# Nanobody mutations against SsrA-binding protein

The nanobody covers a patch of SsrA-binding protein made of β-strands, their adjoining loops and part of a helix. All structures and binding outcomes here are computed predictions, not experimental measurements.

Target sequence: MSKVIVKNKFAKSDYEIASTYICGISLLGWEVKSIRAGNVKLTNAFCSISNKNELWLNNANVSQYMLVKCEPYRSRKLLMHKKEILRLKNELDRNALTLIPLSIFWSKNKIKVEIASVKHLKKYDKRQKIKKEEQNKIIKKIIY

Starting nanobody: EVQLVESGGGLVQAGGSLRLSCVASGITIKNNLLAWYRQPPGNERDWVATIWKKQLYYADSVKGRFTVSRDNAKNTLYLQMNSLEPEDTATYYCWDQESKIWGQGTLVTVSS

This is the structural model for those sequences.
């Protein structure tokens, strides 16, 4: 049974999701304790693929669990088969997609990260959607 | 040897603009994930902006005011800072993910 620890609150409002993936994550001991306590935020977090074809979670804030000096925004390696990372890299390059975390969750006593390849909803696209919705409301009022 | 050297900091009035530069040596920065951080006086280092390939990421506090960019021919990372506020006062650092090297920092002071 899986249990969600944190969600990326703005993912659905800012992005159109293309594909999703489940990854492991390489953590320091204090980070595991902090994440178990819910001391983690995904605001402005994003993922990248390094020149060495490694998958990284960037700007996820894992706050200090105890009095240990720490690096809350340390980049953390995501664990996925190399073949899948290469396919993902090609998808991002071909389709001009962005890679973001959607959630961090427990699965069978292991911490996992759900990530997504996404297309950023542009300001113009959002405005056109809002205009259409407002026009539809006005039309309904006129008719009835 | 990988080095990152920031420049362009200084004193500016609120509402003003500055452009920071970070010159890299010992690596080619093309396609690297590069970031700007800042450390306000007496506070912890905070993330500001990141560039990876053509993707740009910004902290909420600087969105719409700051622009990160890269000139691959000059091997240089830039931070264009507009509409500066006193709260932007900090030492600004650049960072390269591949090498894990930090620059030495450049001080930006925004007076009211």

Numbering is sequential along each chain, not by an antibody scheme. Each step mutates the baseline, the best design so far, which is initially the starting nanobody.

## Step 1: Asn32His

What does histidine do in place of Asn32 in CDR1?

Prediction: Asn32His is predicted to be neutral and is not kept. Asparagine hydrogen-bonds to target Asn51, which histidine only grazes. New contacts elsewhere, including a hydrogen bond from binder Asp60 to target Asn44, may compensate.

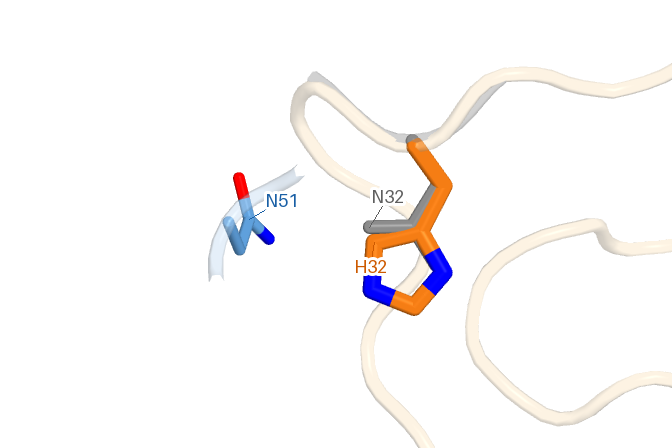
Asn32His beside target Asn51, with the old binder overlaid on the new pose (old side chain gray, new orange, target residues blue). The close-ups each come from a single predicted structure, whose polar contacts are dashed; a bond that most other predictions lack is treated as absent in the text.

## Step 2: Leu33Phe

How does an aromatic ring fare at CDR1 position 33?

Prediction: Leu33Phe is predicted to weaken binding greatly. Leucine lightly touches target Phe46, Ser48 and Asn58, whereas the mutant cannot be placed reliably. The ring may be too bulky for this space.

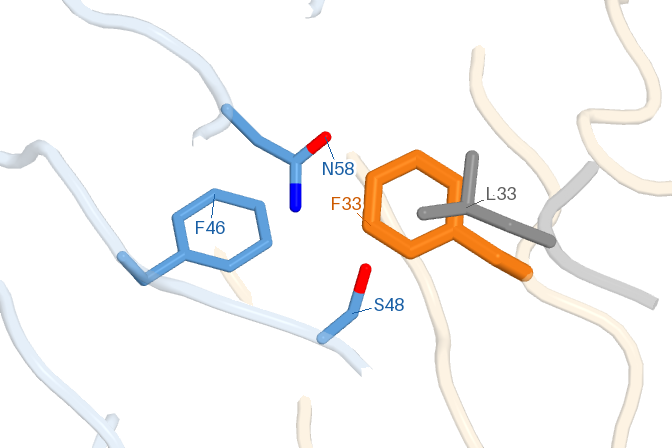
Leu33Phe with target Phe46, Ser48 and Asn58.

## Step 3: Leu33Asn

What if the same leucine becomes a polar asparagine?

Prediction: Leu33Asn leaves predicted binding about the same, so leucine stays. Asparagine hydrogen-bonds to target Ser48 and Asn58, which leucine only brushes. These bonds may just repay the cost of taking an amide out of water.

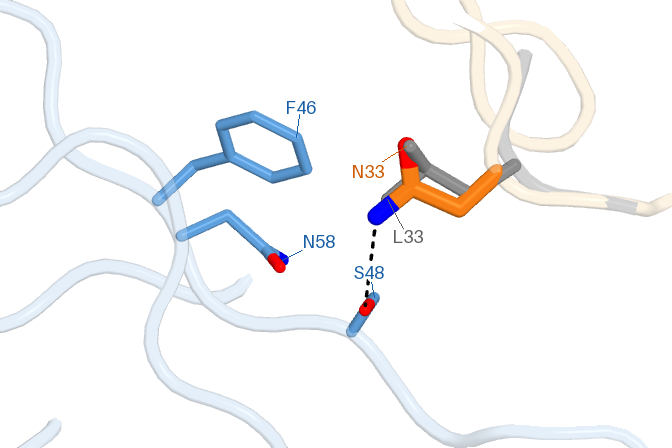
Leu33Asn with target Phe46, Ser48 and Asn58.

## Step 4: Trp52Phe

What follows when Trp52 in CDR2 becomes phenylalanine?

Prediction: The Trp52Phe mutant is a far poorer predicted binder. Tryptophan lies against target Ser48 and Ile49, while the mutant's position is uncertain. The smaller ring probably covers too little of this strand.

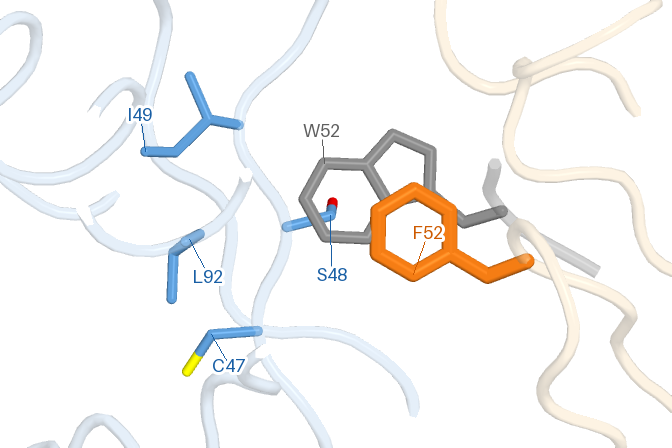
Trp52Phe with target Cys47, Ser48, Ile49 and Leu92.

## Step 5: Glu98Pro

How does proline at CDR3 position 98 affect binding?

Prediction: Glu98Pro is predicted to be highly deleterious. Glutamate rests on target Asn51 and hydrogen-bonds to its backbone. No dependable pose emerges with proline, which may remove that bond or distort the loop.

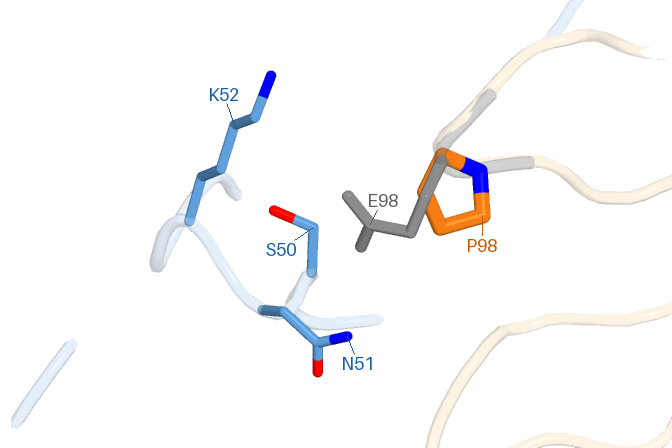
Glu98Pro overlaid on the baseline pose, with target Ser50, Asn51 and Lys52.

## Step 6: Tyr57Ile

What happens when isoleucine replaces Tyr57 in CDR2?

Prediction: Tyr57Ile is predicted to diminish binding. Tyrosine packs against target Phe46 and Thr98, but the mutant's contacts cannot be assigned with confidence. A branched side chain may fit here less well than a flat ring.

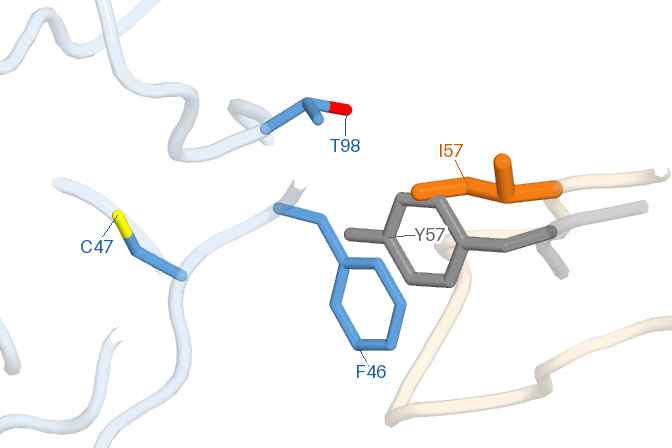
Tyr57Ile with target Phe46, Cys47 and Thr98.

## Step 7: Tyr57Phe

What if that tyrosine loses only its hydroxyl?

Prediction: Tyr57Phe is predicted to boost binding and enters the baseline. The ring still meets target Phe46 and Thr98, while binder Gln55 gains packing against that threonine and binder Asp60 hydrogen-bonds to target Asn44. The site seems to prefer a wholly nonpolar ring, perhaps because a hydroxyl is costly to bury.

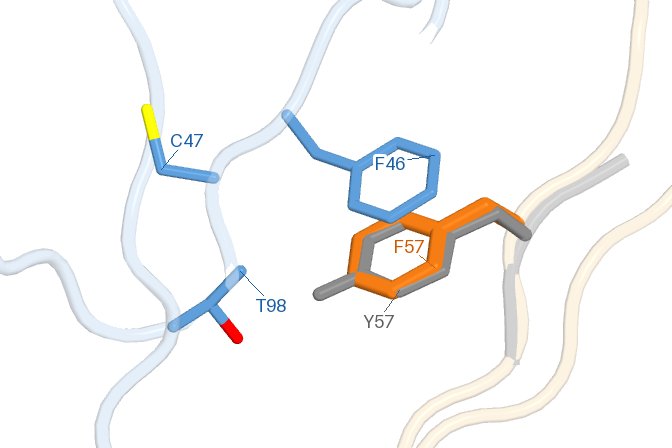
Tyr57Phe with target Phe46, Cys47 and Thr98.

## Step 8: Lys53Arg

How does arginine compare with lysine at CDR2 position 53?

Prediction: Lys53Arg is predicted to be neutral, and lysine stays. Both form a salt bridge with target Asp93, but arginine also approaches the positive target Lys89. Binder Trp52 gains contacts with target Ile49 and Leu92, while binder Lys63 loses its hydrogen bond to target Asn44. These effects may cancel.

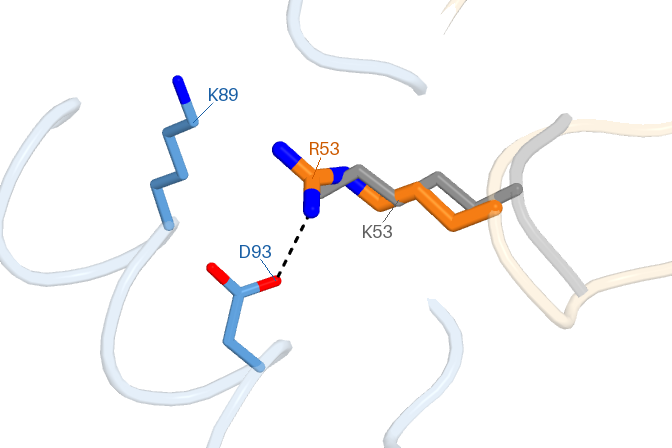
Lys53Arg with target Lys89 and Asp93.

## Step 9: Thr50Ser

What comes of removing a methyl group from Thr50 in CDR2?

Prediction: Thr50Ser is predicted to strengthen binding and is carried forward. Serine sits against target Phe46 as threonine does, and binder Trp52 now reaches target Leu92. The smaller residue may let the loop settle closer to the helix.

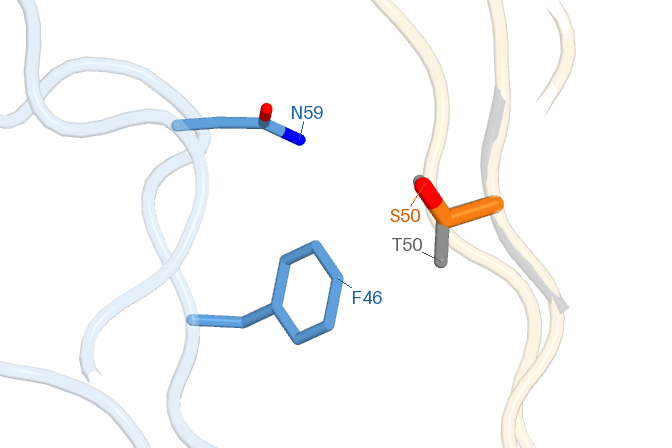
Thr50Ser with target Phe46 and Asn59.

## Step 10: Gln55Ser

What does shortening Gln55 in CDR2 to serine do?

Prediction: The Gln55Ser mutant is a better predicted binder and becomes the baseline. Serine keeps glutamine's packing and hydrogen bond with target Thr98 but drops its bond to the backbone of target Leu97. Binder Trp47 gains packing on target Phe46, while binder Gln97 loses contact with target Trp56 and Asn58. A closer fit around Phe46 may outweigh the losses, though the contacts do not settle this.

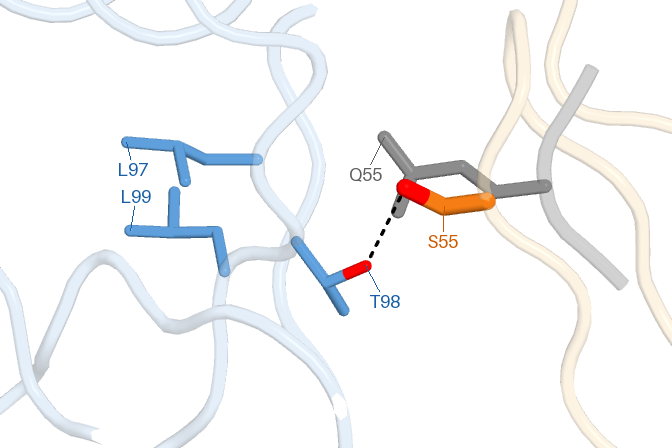
Gln55Ser with target Leu97, Thr98 and Leu99.

## Step 11: Phe57Tyr

With serines at binder positions 50 and 55, what does restoring tyrosine at 57 do?

Prediction: Phe57Tyr is predicted to weaken binding sharply. The ring stays on target Phe46 but trades packing against target Thr98 for a hydrogen bond. Binder Trp47 and Ser55 also lose their packing on Phe46 and Thr98, respectively. The new bond apparently cannot make up for the looser fit.

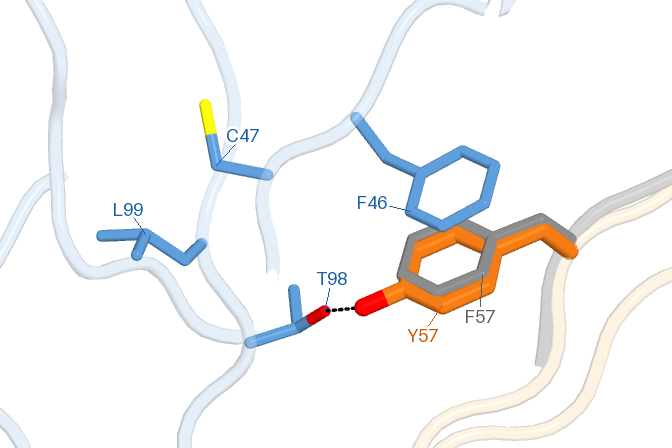
Phe57Tyr with target Phe46, Cys47, Thr98 and Leu99.

## Step 12: Glu98Leu

How does nonpolar leucine fare in place of binder Glu98?

Prediction: The Glu98Leu mutant is expected to be a much weaker binder. Glutamate lies against target Ser50 and Asn51 and bonds to the latter's backbone; the mutant has no trustworthy pose. Since proline also fares badly, losing the polar group is a plausible shared cause.

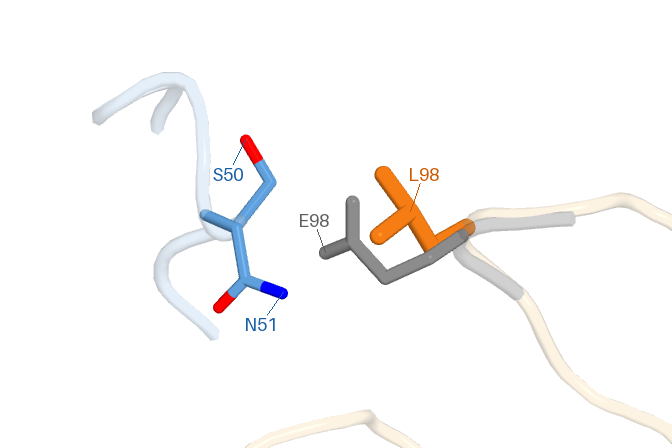
Glu98Leu overlaid on the baseline pose, with target Ser50 and Asn51.

## Step 13: Lys53Arg

What does arginine at binder position 53 do in the current baseline?

Prediction: Lys53Arg is again predicted to be neutral and is not adopted. The salt bridge to target Asp93 persists, but packing shifts from that residue to the like-charged target Lys89, and binder Trp47 loses its packing on target Phe46. The preserved salt bridge may be what matters most.

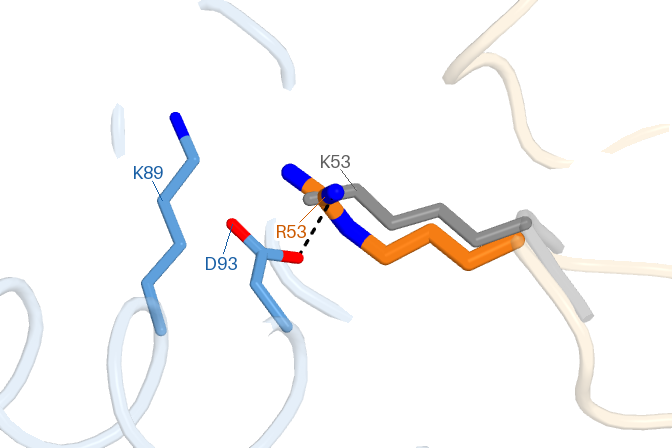
Lys53Arg beside target Lys89 and Asp93.

## Step 14: Lys30Ser

What happens when Lys30 in CDR1 becomes serine?

Prediction: Lys30Ser makes little difference to predicted binding, so the baseline stands. Neither residue contacts the target consistently, which probably explains the tolerance.

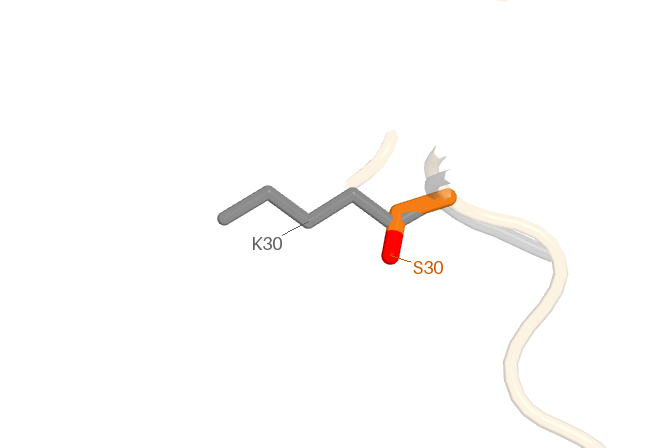
Lys30Ser, with no target residue near enough to draw.

## Step 15: Phe57Arg

How does a long, charged side chain fare at binder position 57?

Prediction: Phe57Arg is predicted to diminish binding greatly. Arginine keeps the contact with target Phe46, but neither it nor binder Ser55 packs against target Thr98. Binder Asp60 and Lys63 lose their hydrogen bonds to target Asn44, although binder Gln97 gains contacts with target Ser48 and Trp56. This again suggests a site suited to a nonpolar ring.

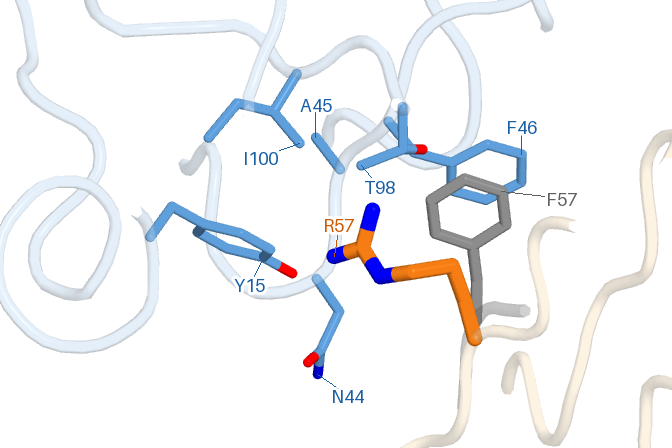
Phe57Arg with target Tyr15, Asn44, Ala45, Phe46, Thr98 and Ile100.

## Step 16: Leu33Arg

What does arginine do in place of binder Leu33?

Prediction: Leu33Arg is predicted to be strongly deleterious. Leucine now rests against target Phe46, whereas the mutant cannot be positioned with confidence. Together with the phenylalanine and asparagine results, this suggests a size limit, perhaps compounded by charge.

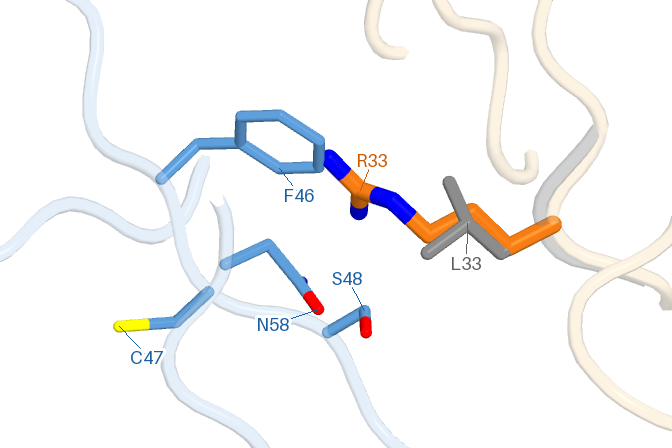
Leu33Arg overlaid on the baseline pose, with target Phe46, Cys47, Ser48 and Asn58.

## Step 17: Trp52His

How does histidine compare with tryptophan at binder position 52?

Prediction: The Trp52His mutant is expected to be a far weaker binder. Tryptophan spans target Ser48, Ile49 and Leu92 and hydrogen-bonds to the Ile49 backbone. Histidine retains only the Ser48 contact; like phenylalanine, it seems too small to bridge strand and helix.

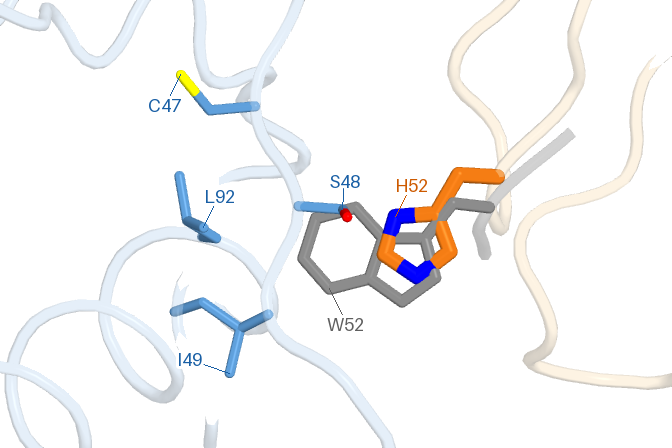
Trp52His with target Cys47, Ser48, Ile49 and Leu92.

## The design with Thr50Ser, Gln55Ser and Tyr57Phe

The best design carries these three CDR2 mutations. It is a far better predicted binder than the starting nanobody, and its interface is modelled with confidence.

Final nanobody: EVQLVESGGGLVQAGGSLRLSCVASGITIKNNLLAWYRQPPGNERDWVASIWKKSLFYADSVKGRFTVSRDNAKNTLYLQMNSLEPEDTATYYCWDQESKIWGQGTLVTVSS

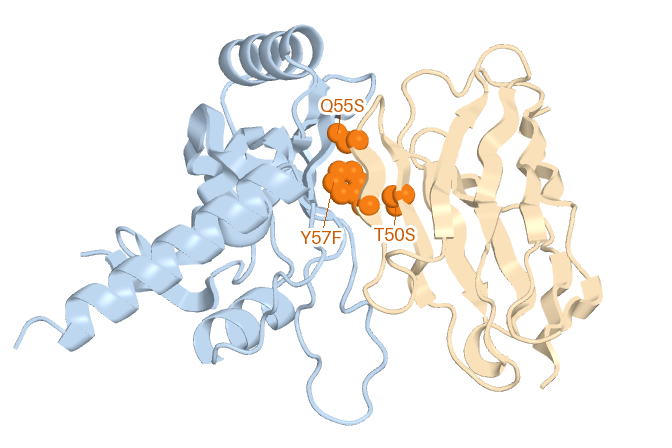
The final complex, with the target pale blue, the binder pale orange and the Thr50Ser, Gln55Ser and Tyr57Phe side chains as orange spheres.

## What this target wants from a binder

The predictions favor close packing around target Phe46, supplied by binder Leu33, Trp47, Ser50 and Phe57. Phenylalanine does best among the residues tried at binder position 57, and small serines are preferred at 50 and 55. Position 52 favors tryptophan, which reaches from the target's strand to its helix.

Around this core, the predictions favor binder Glu98 against target Asn51, and accept either lysine or arginine at binder position 53, opposite target Asp93. The framework's Asp60 and Lys63 hydrogen-bond to target Asn44, though they, like Trp47, are untested by mutation.

The binder changes to avoid, by these predictions, are smaller rings at 52, larger side chains at 33, nonpolar replacements at 98, and a hydroxyl, positive charge or branched aliphatic chain at 57. An added hydrogen bond does not by itself improve predicted binding: each gain here comes from trimming a side chain while preserving its packing.